# Editing a nanobody against a peptidase S8 pro-domain

The binder, a 124-residue nanobody, covers parts of two helices and the nearby loops of a peptidase S8 pro-domain-containing protein from Bursaphelenchus. This surface mixes acidic, polar and hydrophobic side chains.

Target sequence: MADQVTLKLKEADDNKAKEVAELYGFEVKGESFMESHYFLHYSNPSLTVEQKQTQLEQLNSDPFVHWAKSTSPKSV

Starting nanobody: QVQLQESGGGLVQAGGSLRLSCAASEHSVSDLPTGWFRQAPGKEREFVAAILKSGRSTYYADSVKGRFTISRDNAKRTQYLQMSSLKPEDTAVYYCAAVERGYTIVDPNFITYWGQGTQVTVSS

Numbering runs sequentially along each chain, not by an antibody scheme. Initially, the binder's CDR2 loop lies against target Glu19, Glu22 and Leu23, while CDR3 stretches from Leu23 and Tyr24 to the helix bearing Gln55 and Gln58.

All structures and outcomes here are computed, and none is measured. Each step edits the binder and is compared with the parent, the best design so far.

Step 1. What does R101L do in CDR3? Arg101 forms a salt bridge with target Glu27, and its backbone hydrogen-bonds to Asn44. Result: Predicted affinity decreases. Leucine keeps the backbone bond but cannot pair with Glu27, which probably explains the loss.

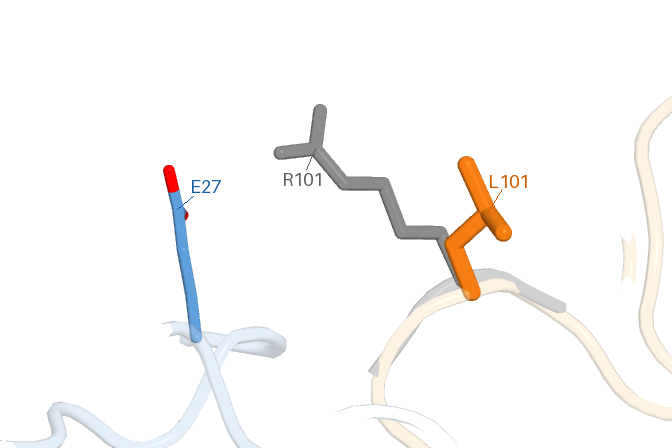
R101L near Glu27, with the old side chain in gray, the new one in orange and target residues in blue. Throughout, dashed lines are the polar contacts of just the one model drawn; a bond that most other predictions lack is treated as absent in the text.

Step 2. How does L52H/K53R fare in CDR2? Leu52 rests against target Glu19, Glu22 and Leu23, and the Lys53 backbone hydrogen-bonds to Glu22. Result: The calculation favors the pair, which becomes the parent. His52 keeps leucine's contacts and hydrogen-bonds to Glu22, while Arg53 forms a salt bridge there. Binder Ser54 and Arg56 also engage Glu19. Polar partners plausibly suit this acidic patch, though neither edit is isolated.

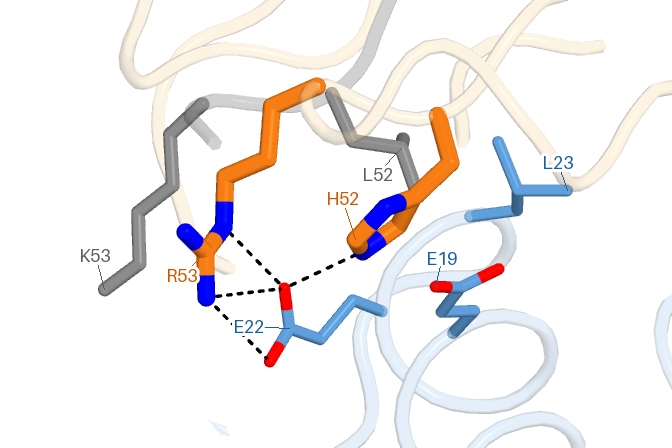
L52H/K53R beside target Glu19, Glu22 and Leu23.

Step 3. What about P33D/Y59H/T104S? Pro33 in CDR1 grazes target Glu22 and Leu23, and Tyr59 meets Asp62 and Pro63. Thr104 contacts Tyr24 and hydrogen-bonds to Gln58 and, through its backbone, Gln55. Result: The combination is inferior by the score. Asp33 reaches Leu23 and His59 bonds to Tyr24, but Ser104 loses Gln55. That loss, or placing an acid near Glu22, may be responsible.

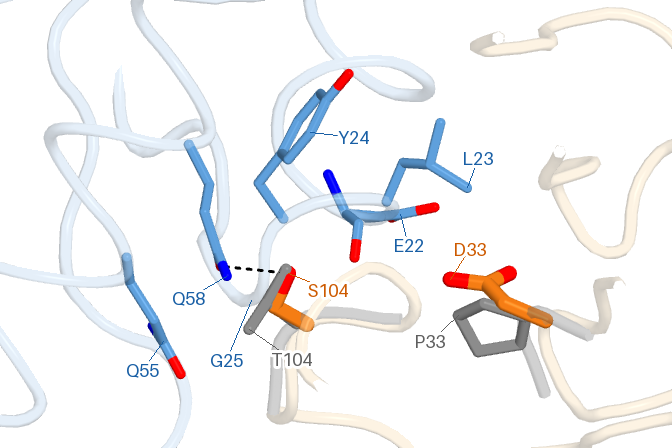
T104S and P33D among target Glu22, Leu23, Tyr24, Gln55 and Gln58.

Step 4. What happens with Y103I? Tyr103 hydrogen-bonds to target Asn44 and leans on Leu47. Result: Predicted affinity decreases sharply, and the binder cannot be placed reliably. A short, branched side chain may fit this spot poorly.

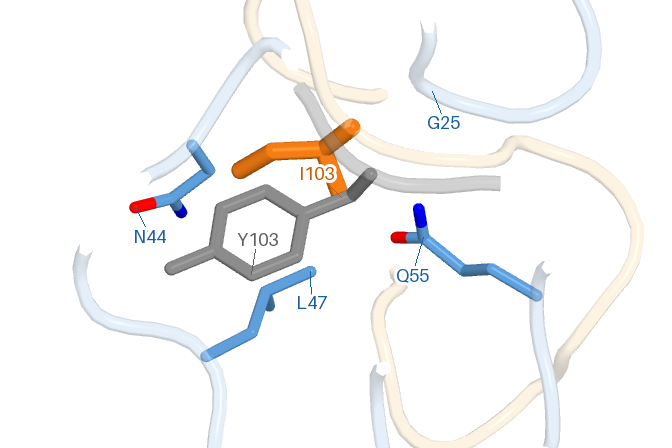
Y103I near target Gly25, Asn44, Leu47 and Gln55.

Step 5. How does P33N compare? Pro33 makes only glancing contact with target Glu22 and Leu23. Result: Predicted affinity increases, and the edit is kept. Asn33 hydrogen-bonds to the Glu22 backbone and settles against Leu23. Its amide probably helps by supplying a donor that proline lacks, without adding negative charge.

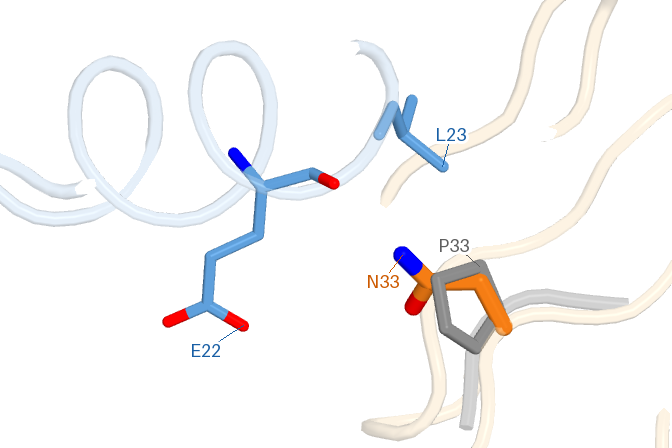
P33N beside target Glu22 and Leu23.

Step 6. What follows from N33M/H52Y/Y103I? Asn33 and His52 both bond to target Glu22 and touch Leu23, while Tyr103 holds Asn44 and Leu47. Result: The calculation strongly disfavors the trio and finds no dependable binding arrangement. Y103I did this alone, so little can be concluded about the other edits.

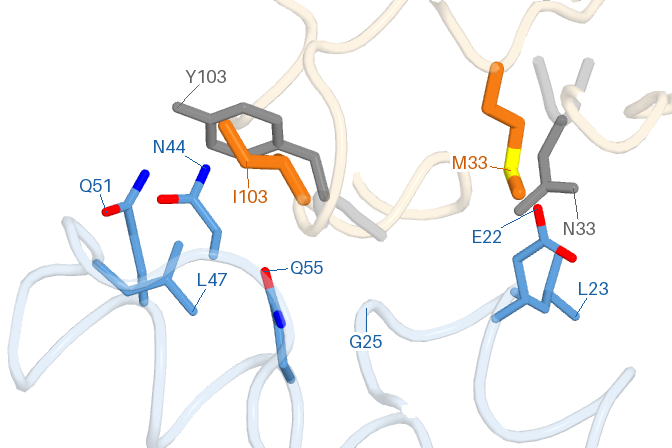
Y103I and N33M with target Glu22, Leu23, Asn44 and Leu47.

Step 7. What is the effect of T104H? Thr104 sits between the helices, contacting target Tyr24 and bonding to Gln55 and Gln58. Result: The edit is predicted to be very harmful, leaving the binder's position uncertain. A ring is probably too bulky for this space.

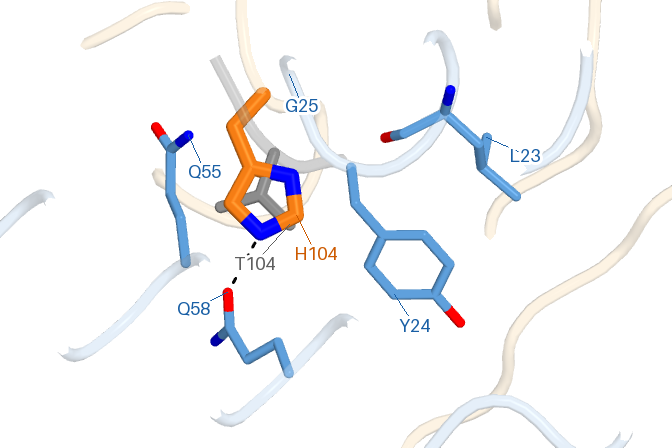
T104H near target Tyr24, Gln55 and Gln58.

Step 8. Where does F110L lead? Phe110 in CDR3 lies across target Gln51, Thr54 and Gln55. Result: This design is far inferior by the score. Leucine only skims the glutamines, and the bonds from binder Thr104 to Gln55 and Asp107 to Gln58 disappear. The broad ring may steady the loop against this helix.

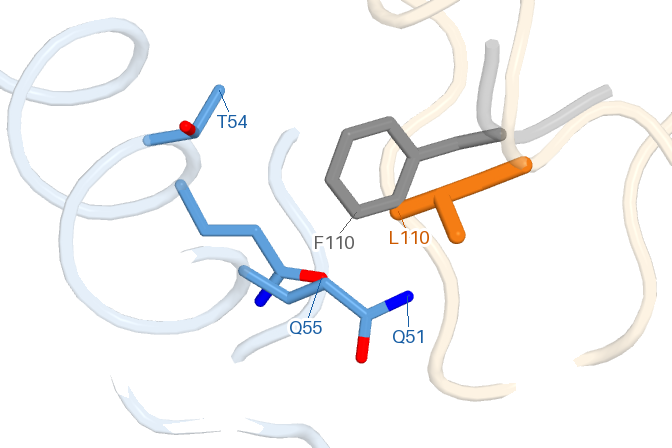
F110L against target Gln51, Thr54 and Gln55.

Step 9. How does R53K/Y103D do? Arg53 pairs with target Glu22, and Tyr103 meets Asn44 and Leu47. Result: Predicted affinity decreases. Both new side chains make only faint contact, and binder Thr104 loses its hydrogen bonds. Aspartate may be too short and too close to acidic Glu22, but the edits are not separated here.

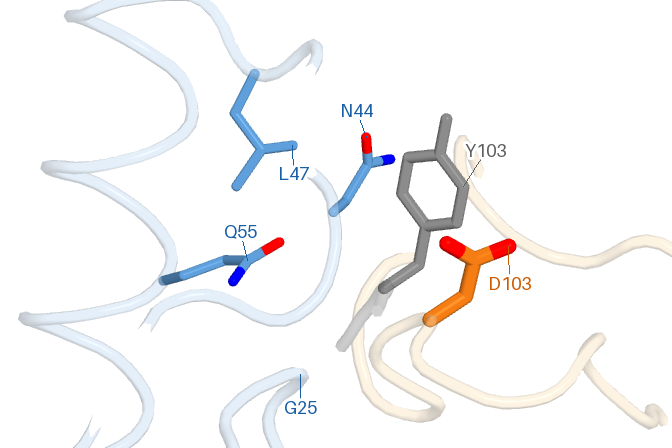
Y103D near target Gly25, Asn44, Leu47 and Gln55.

Step 10. What comes of S57Y/Y103R/D107Y? Ser57 hydrogen-bonds to target Lys16 and Glu19, Tyr103 to Asn44, and Asp107 to Gln58. Result: The set is strongly disfavored by the calculation. With no trustworthy model of the complex, contacts cannot show which edit is at fault.

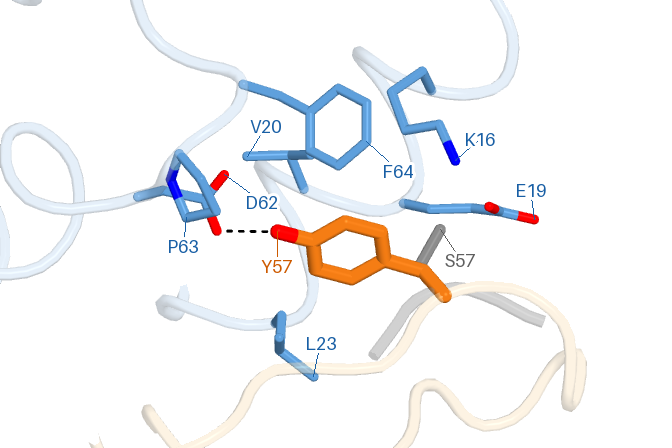
S57Y among target Lys16, Glu19, Val20, Leu23, Asp62 and Phe64.

Step 11. What does D31K/R56G/S57Y change? Asp31 has no lasting target contact, Arg56 forms a salt bridge with target Glu19, and Ser57 bonds to Lys16 and Glu19. Result: Superior by the score, this design becomes the parent. Tyr57 nestles among Lys16, Glu19, Val20, Leu23 and Phe64 and hydrogen-bonds to Asp62. Gly56 gives up the salt bridge, and Lys31 remains unengaged. Burying the ring is a plausible source of the gain, perhaps eased by glycine's flexibility, but the credit belongs to the set.

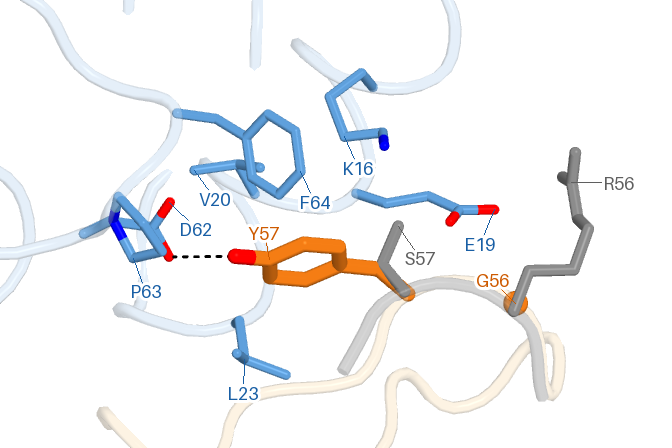
S57Y and R56G with target Lys16, Glu19, Val20, Leu23, Asp62 and Phe64.

Step 12. What does R53K do alone? Arg53 pairs with target Glu22 but also lies near the positive Lys18. Result: The edit is predicted to be harmless, with no clear gain, and the parent stays. Lysine keeps the salt bridge, so the two bases appear interchangeable here.

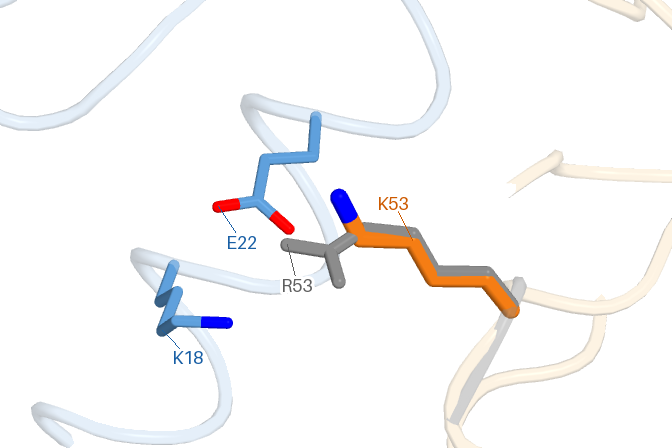
R53K near target Lys18 and Glu22.

Step 13. And R53L/Y59R? Arg53 sits by target Glu22 and Lys18, and Tyr59 touches Pro63. Result: Predicted affinity is about unchanged, so the parent stands. Leu53 makes no steady contact, while Arg59 keeps Pro63 and hydrogen-bonds to Tyr24 and Ser61. Either the changes offset each other or neither matters much.

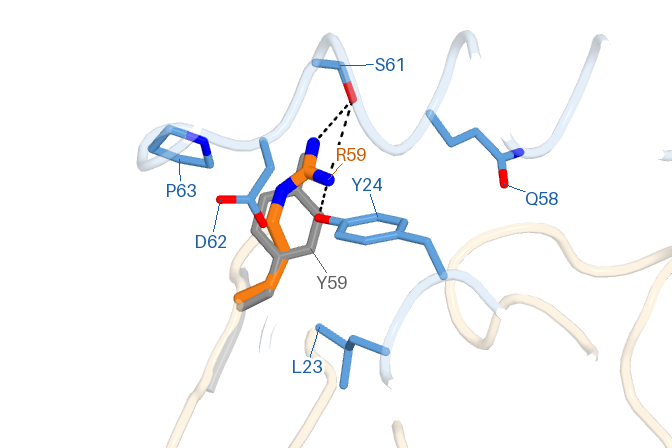
Y59R near target Tyr24, Ser61, Asp62 and Pro63.

Step 14. How does F110H fare? Phe110 covers target Gln51, Thr54 and Gln55. Result: Predicted affinity decreases greatly. Histidine keeps the glutamines but misses Thr54, and binder Thr104 loses its backbone bond to Gln55. Together with F110L, this suggests that the site needs a large nonpolar ring.

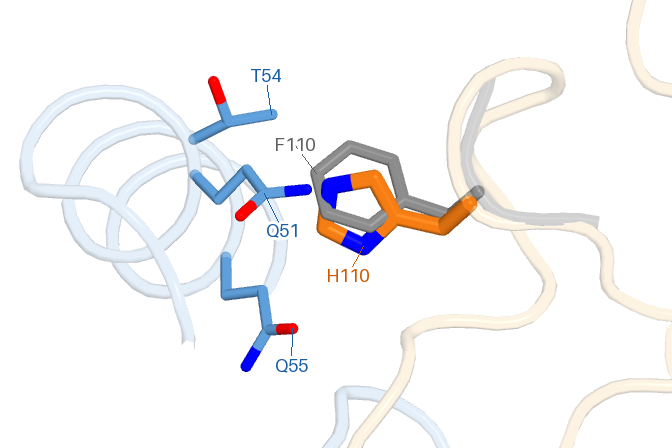
F110H against target Gln51, Thr54 and Gln55.

Step 15. What happens with R53N/G102Y/Y103H? Arg53 pairs with target Glu22, Gly102 brushes the Ser43 loop, and Tyr103 engages Asn44 and Leu47. Result: The combination is predicted to be very harmful. Tyr102 gains Ser43, but Asn53 disengages and His103 makes only slight contact. Binder Arg101 loses Glu27 and Thr104 its bond to Gln55, suggesting a displaced CDR3.

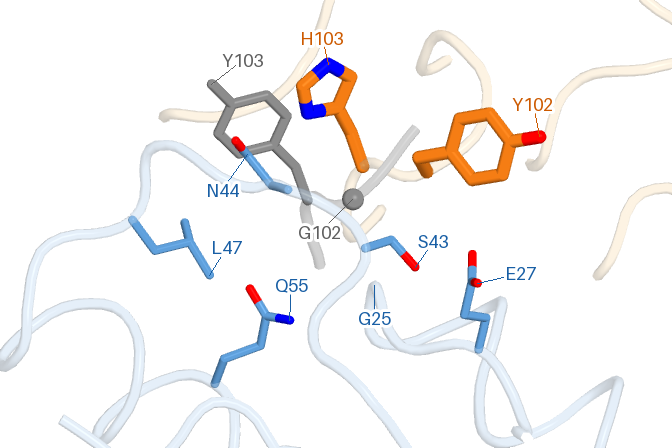
Y103H and G102Y near target Glu27, Ser43, Asn44 and Leu47.

Step 16. What about I51L/Y59E/R101K? Ile51 grazes target Leu23, Tyr59 touches Pro63, and Arg101 pairs with Glu27. Result: The calculation disfavors this set. Leu51 changes little, Glu59 puts negative charge beside Asp62, and Lys101 fails to keep the salt bridge. Either electrostatic change could account for the decline.

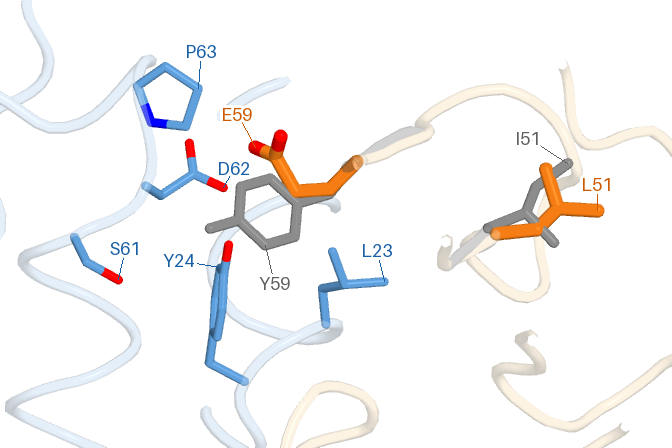
Y59E and I51L with target Leu23, Asp62 and Pro63.

Step 17. How does G102R/Y103T compare? Gly102 lies lightly by target Ser43 and Asn44, and Tyr103 contacts Asn44 and Leu47. Result: The pair is much inferior by the score. Arg102 bonds to the Ser43 backbone, but Thr103 loses both of tyrosine's partners. Binder Arg101 switches from Glu27 to Glu22 and Thr104 loses its hydrogen bonds, so the loop has probably shifted.

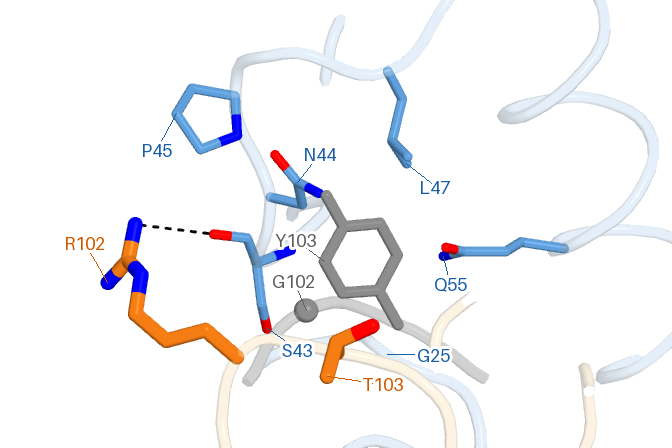
G102R/Y103T near target Ser43, Asn44, Leu47 and Gln55.

Step 18. What does Y103R do alone? Tyr103 bonds to target Asn44 and rests on Leu47. Result: The calculation is roughly indifferent, and the parent is retained. Arginine makes only light contacts, which do not explain why it is tolerated; its length may let it fit where shorter residues do not. Since S57Y and Y103R coexist here, D107Y becomes the suspect in step 10, although that parent was different.

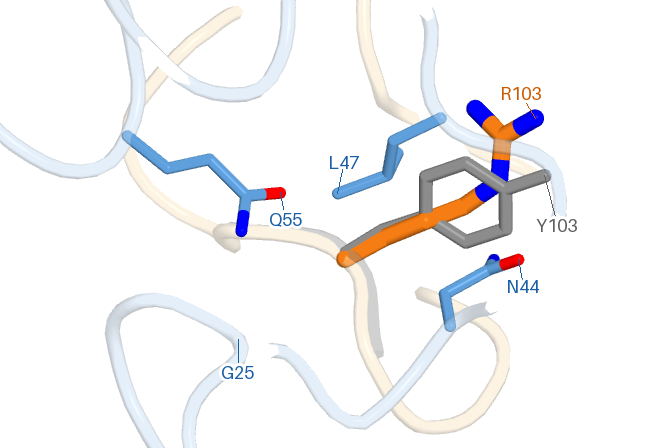
Y103R near target Gly25, Asn44, Leu47 and Gln55.

The best design is the one from step 11, carrying D31K/P33N/L52H/K53R/R56G/S57Y. Its predicted affinity is far above that of the start, and its interface is modelled with confidence.

Final sequence: QVQLQESGGGLVQAGGSLRLSCAASEHSVSKLNTGWFRQAPGKEREFVAAIHRSGGYTYYADSVKGRFTISRDNAKRTQYLQMSSLKPEDTAVYYCAAVERGYTIVDPNFITYWGQGTQVTVSS

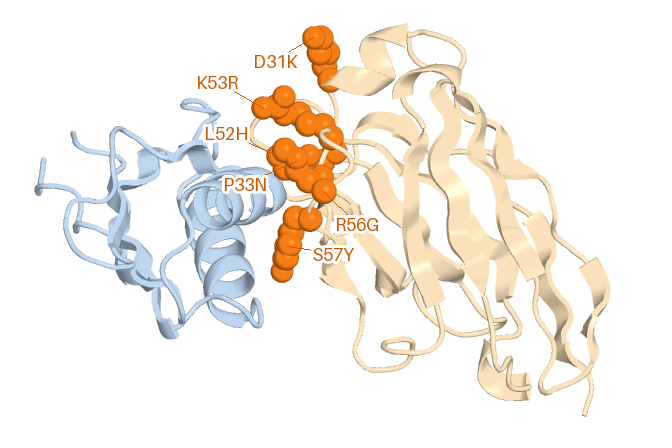
The whole final complex, with the target in pale blue, the binder in pale orange and side chains that differ from the start as orange spheres.

What does this target want from a binder? Around target Glu19 and Glu22, the predictions favor hydrogen-bond donors: Asn33, His52 and Ser54. Position 53 accepts arginine or lysine. Tyr57, introduced alongside Gly56 and Lys31, fills the patch by target Val20, Leu23 and Phe64.

In CDR3, they favor the original residues: Arg101 to reach target Glu27, a small Thr104 between the helices, and a large nonpolar Phe110 across Gln51, Thr54 and Gln55. Binder Ile105, Val106 and Asp107 add contacts with Leu23, Tyr24 and Gln58. Position 103 takes a long side chain, tyrosine or arginine.

The predictions argue against isoleucine at 103, bulk at 104, and leucine or histidine at 110. On weaker evidence from combined edits, they also discourage other short residues at 103, replacing Gly102 or Asp107, and placing acids near target Glu22 or Asp62.